# A nanobody against a four helix bundle protein from Robertkochia

The target is a four helix bundle protein from Robertkochia, possibly one domain of a longer chain.

Target sequence: MNHLEIKSFEFSLNIVKFCKGLATEQKEYIISKQLLKSGTAIGANYREAAYAESRADFIHKMCISQKECNETIYWLDILQRSNDYDEEFQKQLKEEATVLMKLISKTILTAKRNRKAQKI

Starting nanobody, numbered sequentially along the chain: QVQLQESGGGLVQAGGSLRLSCAASGRTDSLGVMAWFRQTPGKEREFVAAIKLSDGSTLYADSVKGRLTISRGNAKNTVSLQMNVLKPDDTAVYYCAAKDEGFPGWFPYWGQGTQVTVSS

The two are predicted to dock like this:
């Protein structure tokens, strides 16, 4: 039902699968660990925001999710230029993270601007 | 435009039970989630439990899992919190909160709170 909820969870699953492969098949333990942490944190922080007590609390938690998404894109950009492991999966993850960044950013903007995000 | 009224608070001995109720009135047609939060003096308000009005699915804070049960009441847009095996640490003002169905953000509607005091 909620696009951001579904997409962030599915992205987390894909990140776990990709990072496991990067670690086990390429023996790349440093970037894979960072990517795993930031990539799964996107959805985790979104989930915490769903139970925020106030608009300000919601925006704060969503900004943390946005920061994690931005960091995730950074690690993927590094990998794209430094490691050819599963290049198609890398491309897929980058596209998914970009969609998430757009959705998260729109959600934050709407929350900052529109006190009727709940109701008019 | 939504008013929430808690009831059922009071003084109870450790190990005892108490049942809180909350009824929503006013413009309630789009309400989708009702929840309980609690606050002890000097601390931030913390999430306790939530229930989706449409299907009865629930979520609990780890600190209360297994002892507190949120359920939909017999009347429309009414929820209760059954509190069992109460501890002094459960002493707090308990607030009912609500938000519209499908709203992914914070809880905009709040009750005035009801005091629960658990004596040792």
């Amino acid at each position: 039902m909620n696009h951001l909820e579904i997409k962030s969870f599915e992205f987390s699953l894909n990140i776990v699968k990709f990072c496991k492969g990067l670690a086990t098949e390429q023996k790349e333990y440093i970037i894979s660990k960072q990517l795993l942490k930031s990539g799964t944190a996107i959805g985790a922080n979104y989930r915490e925001a769903a139970y925020a007590e106030s608009r300000a609390d919601f925006i704060h938690k969503m900004c943390i999710s946005q920061k994690e998404c931005n960091e995730t894109i950074y690690w993927l950009d590094i990998l794209q230029r430094s490691n050819d492991y599963d290049e198609e999966f890398q491309k897929q993850l980058k596209e998914e993270a970009t969609v998430l960044m757009k959705l998260i950013s729109k959600t934050i903007l709407t929350a900052k601007r529109n006190r009727k995000a709940q109701k008019i | 435009q939504v008013q929430l009224q808690e009831s059922g608070g009071g003084l109870v001995q450790a190990g005892g039970s108490l049942r809180l109720s909350c009824a929503a009135s006013g413009r309630t047609d789009s309400l989708g989630v009702m929840a309980w939060f609690r606050q002890t003096p000097g601390k931030e308000r913390e999430f306790v439990a939530a229930i989706k009005l449409s299907d009865g699915s629930t979520l609990y804070a780890d600190s209360v899992k297994g002892r507190l049960t949120i359920s939909r009441g017999n009347a429309k847009n009414t929820v209760s919190l059954q509190m069992n095996v109460l501890k002094p640490d459960d002493t707090a003002v308990y607030y009912c909160a609500a938000k519209d169905e499908g709203f992914p953000g914070w809880f905009p509607y709040w009750g005035q709170g009801t005091q629960v005091t658990v004596s040792s």

Every structure and binding outcome here was predicted by computation, and none was measured.

## The binder's CDR loops

The first mutant combined Val33→Asp/Phe103→Tyr, in CDR1 and CDR3, where neither original residue had a steady contact with the target. The predicted effect on binding, judged against the starting design, was a reduction. No reliable pose emerged. A charged aspartate may have been a poor substitute for a hydrophobic valine, but the two replacements could not be judged separately.

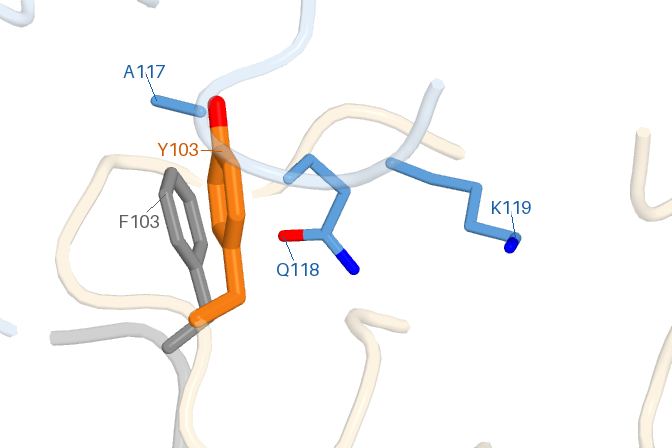
Phe103→Tyr overlaid on the earlier pose near the target's Ala117, Gln118 and Lys119, with the old side chain gray, the new one orange and target residues blue. These views use one predicted model apiece and draw its polar contacts as dashes; the text counts only contacts that most of the models share.

Next came Leu59→Phe/Pro108→Gln. Leu59, in CDR2, lay against the target's Tyr51, while Pro108, in CDR3, grazed the target's Gln118. The computed effect on binding was positive, and this mutant became the running best. Phe59 kept the contact with Tyr51, and Gln108 had no steady partner. Pairing two aromatic rings was a plausible gain, although neither replacement was tested alone.

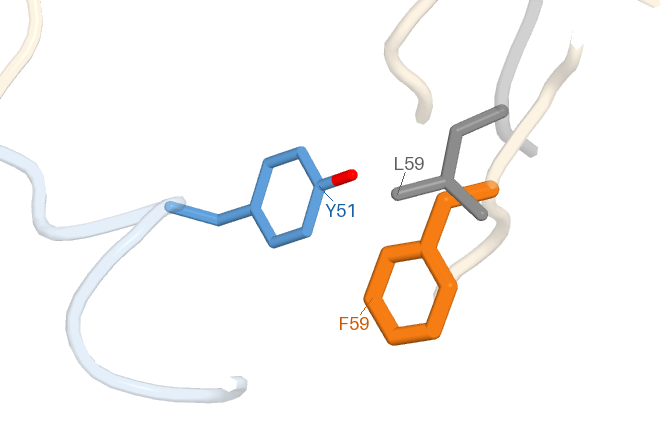
Leu59→Phe beside the target's Tyr51.

Lys52→Tyr changed a CDR2 residue with no lasting hold on the target. With it in place, the binder was predicted to underperform the running best. The new ring only brushed the target's Tyr51, perhaps adding bulk without a useful interaction.

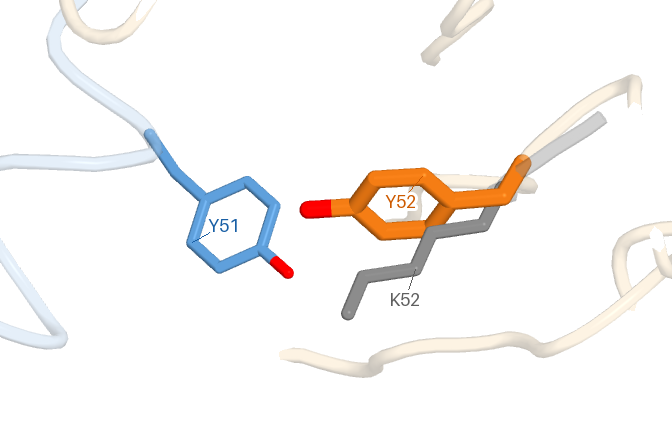
Lys52→Tyr beside the target's Tyr51.

## CDR3 and the target surface from Tyr46 to Phe58

Phe107→Arg/Gln108→Pro altered neighbouring CDR3 positions. Phe107 rested on the target's Tyr51 and shared a backbone-to-backbone hydrogen bond with its Ala52, whereas Gln108 had no regular contact. Against the running best, the modelled effect on binding was a large reduction, with no dependable pose. Because the starting design had accommodated Pro108, suspicion fell mainly on arginine, which put a charge where a hydrophobic ring had fitted.

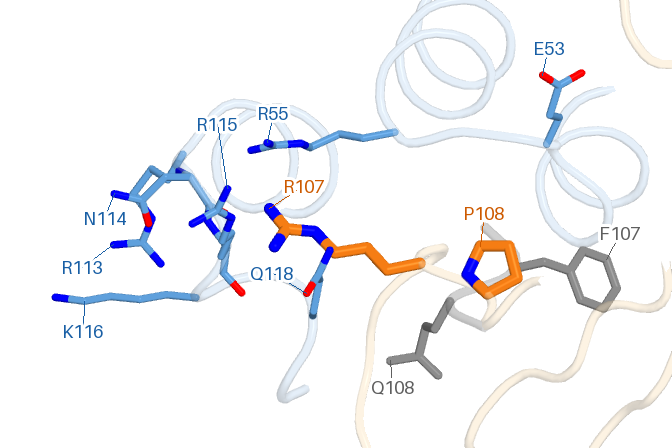
Phe107→Arg/Gln108→Pro overlaid on the earlier pose, with target residues including Glu53, Arg55, Asn114 and Gln118.

Gly105→Ile added a branched side chain where CDR3 lightly touched the target's Ala49, Ala50 and Phe58. The predicted effect on binding was strongly negative, and the binder could not be placed with confidence. Glycine takes little room and permits backbone angles that other residues resist, and the loop may have needed either property.

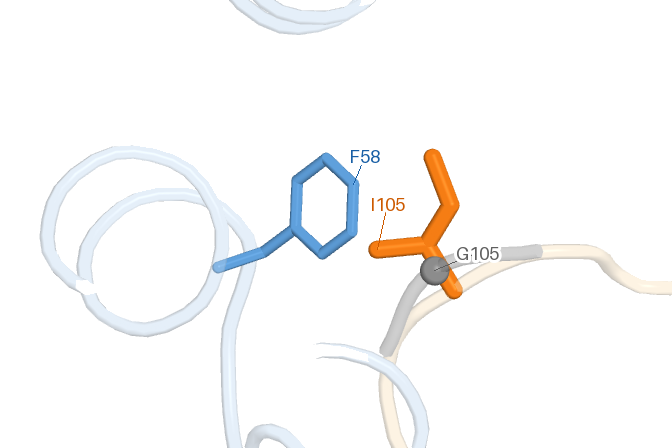
Gly105→Ile near the target's Phe58.

Phe103→Arg/Gly105→Leu replaced the same glycine along with a phenylalanine that just reached the target's Gln118. This binder was expected to fall far short of the running best. Its pose was also uncertain. The result fitted a need for glycine at position 105, though Arg103 may have contributed.

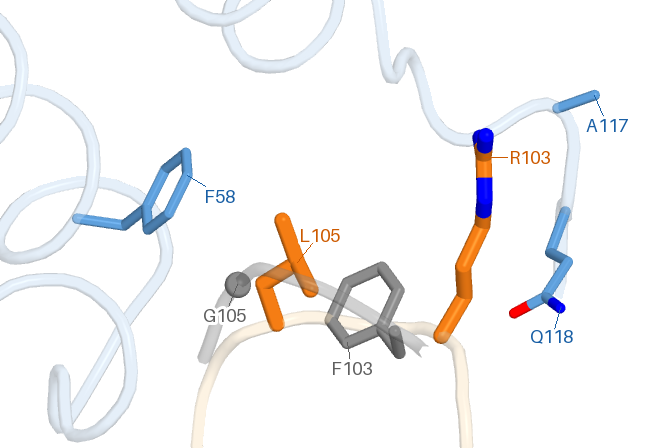
Phe103→Arg/Gly105→Leu near the target's Phe58, Ala117 and Gln118.

Lys99→Ser shortened a CDR3 side chain that formed a hydrogen bond to the backbone of the target's Ala50. Relative to the running best, the computed effect was a large loss of binding, and no convincing pose remained. Serine can donate a hydrogen bond, but it was probably too short to reach the backbone as lysine's amine had.

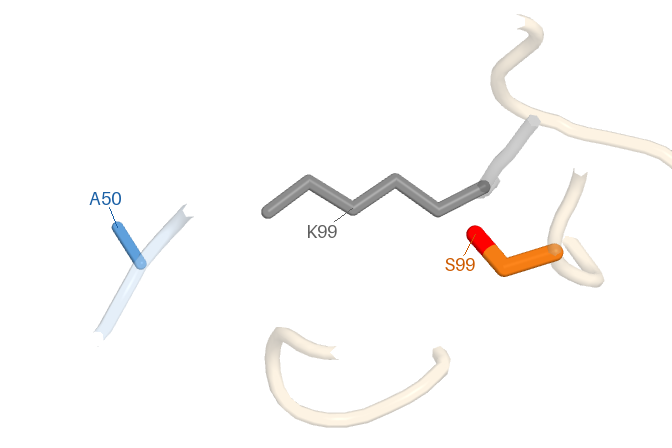
Lys99→Ser near the target's Ala50.

Pro104→Tyr changed a CDR3 residue that skimmed the target's Asn2, Tyr46, Ala50 and Phe58. The modelled effect on binding was positive, and Tyr104 joined Phe59 and Gln108 in the running best. It formed a hydrogen bond to the backbone of the target's Tyr46 and nestled against both that residue and Ala50. A large ring with a polar tip apparently made full use of a surface that proline had hardly reached.

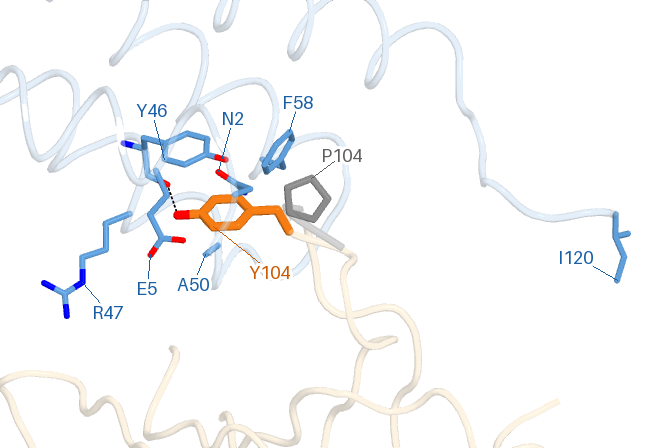
Pro104→Tyr among target residues including Asn2, Tyr46, Ala50 and Phe58.

Phe59→Val/Gly105→Met removed the ring lying on the target's Tyr51 and enlarged the glycine near its Ala49, Ala50 and Phe58. With both in place, the binder was predicted to trail the running best. Val59 still met Tyr51, and Met105 reached the target's Phe58 and Ala111, but the binder's Tyr104 lost its hydrogen bond and its packing against Tyr46 and Ala50. Flexible methionine may have fitted at the price of displacing its neighbour, although the smaller valine could also have mattered.

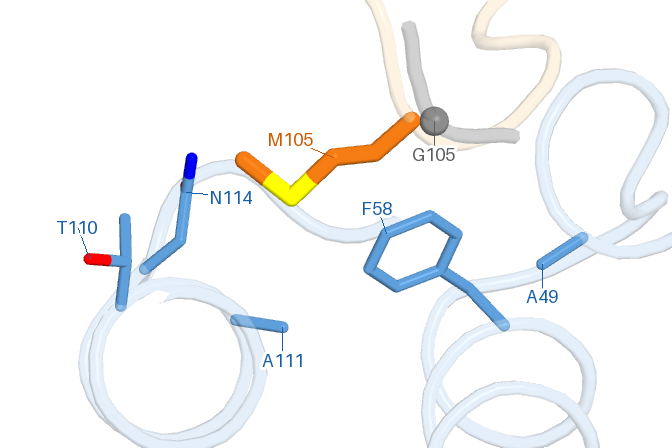
Gly105→Met near the target's Ala49, Phe58, Thr110, Ala111 and Asn114.

Tyr104→Asn put a small amide in place of the ring that engaged the target's Tyr46 and Ala50. The predicted effect on binding, judged against the running best, was a steep reduction, leaving no trustworthy pose. Asparagine can form hydrogen bonds, but it likely lacked both tyrosine's reach and the nonpolar surface that tyrosine, and to a lesser degree proline, had offered.

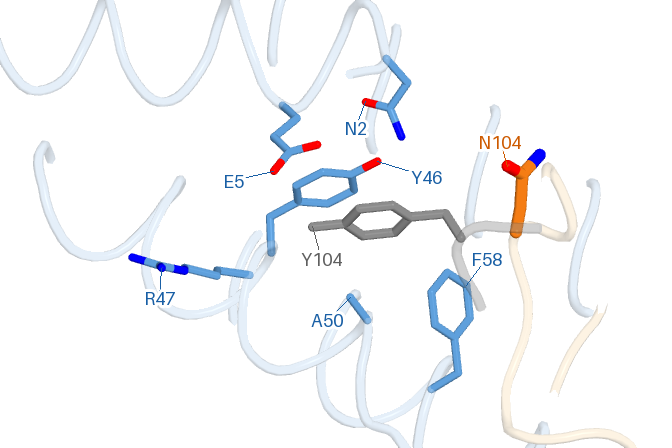
Tyr104→Asn overlaid on the earlier pose, with target residues including Tyr46, Arg47, Ala50 and Phe58.

Trp106→Asp replaced the CDR3 residue spread across the target's Ala52, Ser54, Arg55 and Phe58. The computed effect on binding was strongly negative, and the complex had no well-defined arrangement. Although aspartate could in principle pair with Arg55, this patch seemed to need the broad face of an indole ring more than a complementary charge.

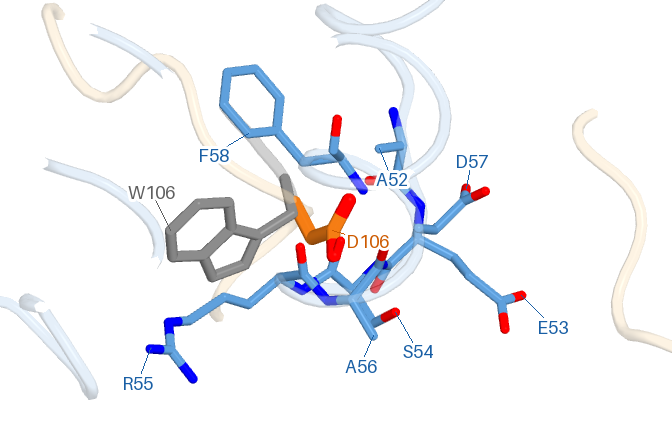
Trp106→Asp overlaid on the earlier pose, alongside the target's stretch from Ala52 to Phe58.

## The target's Tyr51 and the rim of the interface

Lys52→His revisited the CDR2 lysine, which still had no steady partner on the target. With histidine in place, the binder was predicted to outbind the running best, and the replacement was carried forward. His52 made a hydrogen bond to the target's Tyr51. Its compact ring probably set a nitrogen at a suitable distance and angle, providing a bond that neither lysine nor the larger tyrosine had made.

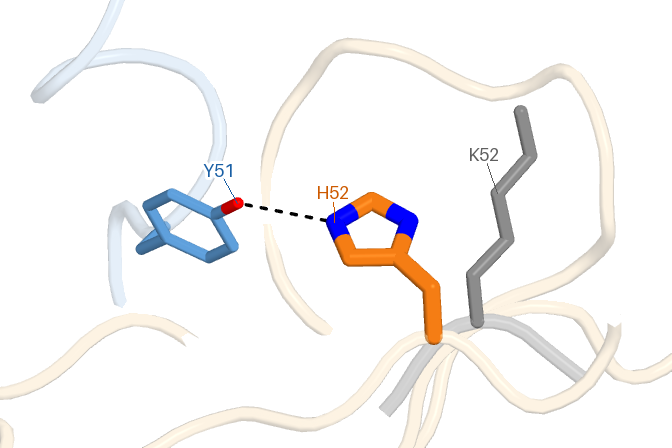
Lys52→His beside the target's Tyr51.

Phe107→Leu exchanged the CDR3 ring that lay on the target's Tyr51, and whose backbone bonded to its Ala52, for an aliphatic side chain. Compared with the running best, the modelled effect was weaker binding. Leu107 kept both interactions, and the binder's Val33 gained contact with Tyr51, but its Tyr104 lost its hold on the target's Tyr46 and Ala50. Phenylalanine therefore seemed to help position the rest of CDR3, a role for which hydrophobicity alone was not enough.

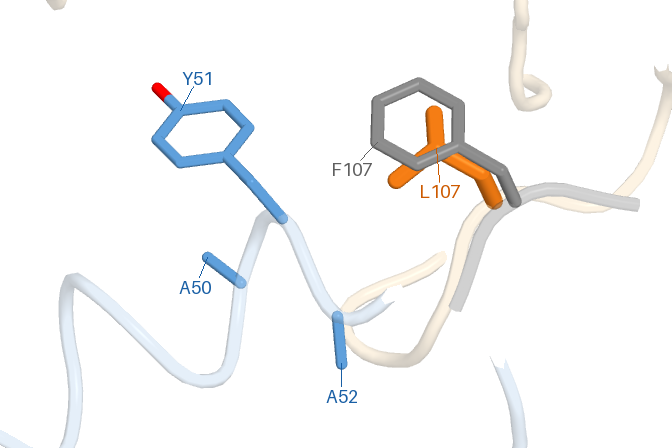
Phe107→Leu near the target's Ala50, Tyr51 and Ala52.

Asp55→Ser removed a negative charge from CDR2, at a position with no persistent target contact. The predicted effect on binding was negative. Ser55 likewise found no partner, while the binder's Tyr104 picked up contact with the target's Glu5. These contacts did not explain the decline.

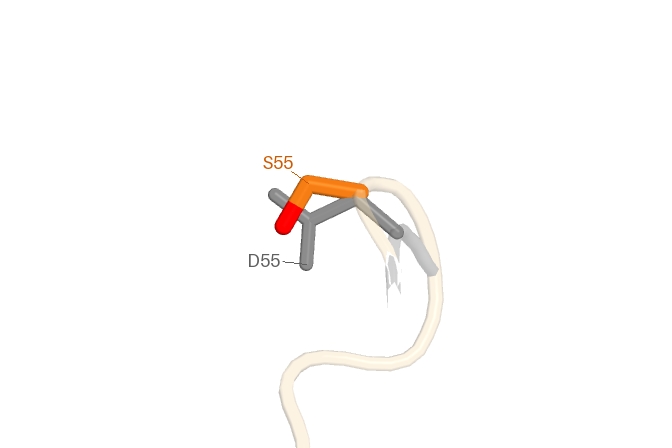
Asp55→Ser, with no target residue close enough to be drawn.

Val33→Ile/Gly102→Arg enlarged a CDR1 residue that grazed the target's Tyr51 and a CDR3 residue with no steady contact. This binder was expected to underperform the running best. Ile33 still only brushed Tyr51 and Arg102 found no stable partner, though the binder's framework Arg45 now met the target's Glu53. The contacts gave no clear cause, and either replacement could have been responsible.

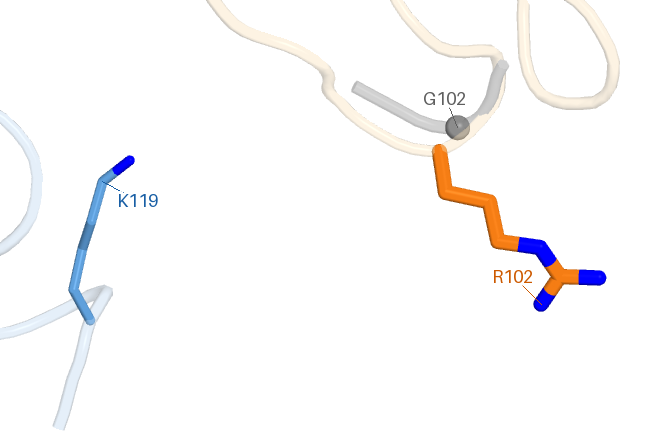
Gly102→Arg near the target's Lys119.

Phe59→Tyr added a hydroxyl to the CDR2 ring, which by then lay against the target's Arg47 as well as Tyr51. The computed effect on binding was about neutral, and the running best kept Phe59. Tyrosine made the same contacts, suggesting that the ring did the work and the hydroxyl added little.

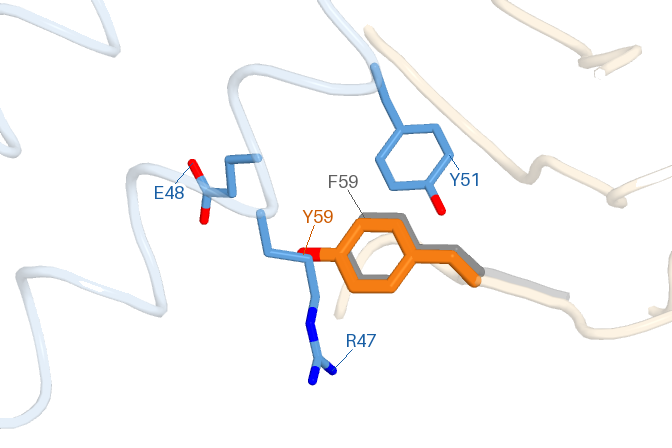
Phe59→Tyr near the target's Arg47, Glu48 and Tyr51.

## The complex as a whole

The best design overall carried Lys52→His/Leu59→Phe/Pro104→Tyr/Pro108→Gln. It was predicted to bind far better than the starting nanobody, with moderate confidence in the modelled interface.

Its sequence: QVQLQESGGGLVQAGGSLRLSCAASGRTDSLGVMAWFRQTPGKEREFVAAIHLSDGSTFYADSVKGRLTISRGNAKNTVSLQMNVLKPDDTAVYYCAAKDEGFYGWFQYWGQGTQVTVSS

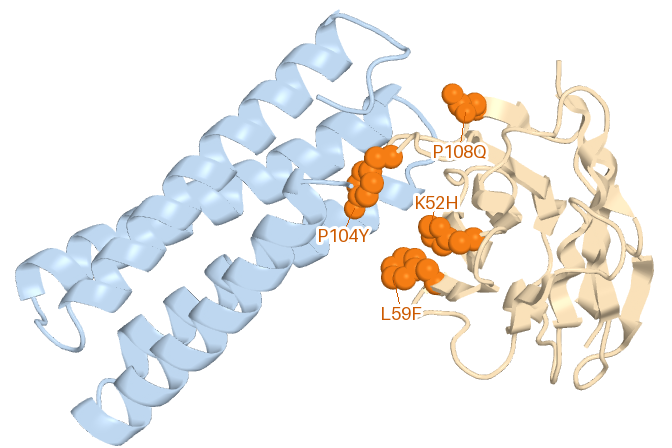
The whole final complex, with the target pale blue, the binder pale orange and the side chains that differ from the start as orange spheres.

## What this target wants from a binder

The predictions favored surrounding the target's Tyr51. The binder's Phe47, Ala50, Phe59 and Phe107 packed around it, and His52 supplied a hydrogen bond. Position 59 accepted either phenylalanine or tyrosine, while position 107 preferred phenylalanine to leucine. The framework residues Phe37 and Trp110 lay against the target's Glu53 and were never varied.

In CDR3, the predictions favored hydrogen bonds to the target's backbone: from the long Lys99 to Ala50, from Tyr104 to Tyr46, and from the main chain of Phe107 to Ala52. They also favored large rings at binder positions 104 and 106, with Trp106 covering the target's Ala52, Ser54, Arg55 and Phe58, and a glycine between them at 105.

The changes to avoid, by these predictions, were a short side chain at binder position 99, small polar or charged residues in place of the CDR3 rings, bulk at 105, tyrosine at 52 and serine at 55. New contacts alone did not ensure better predicted binding, since mutants that gained some while dislodging Tyr104 fell behind.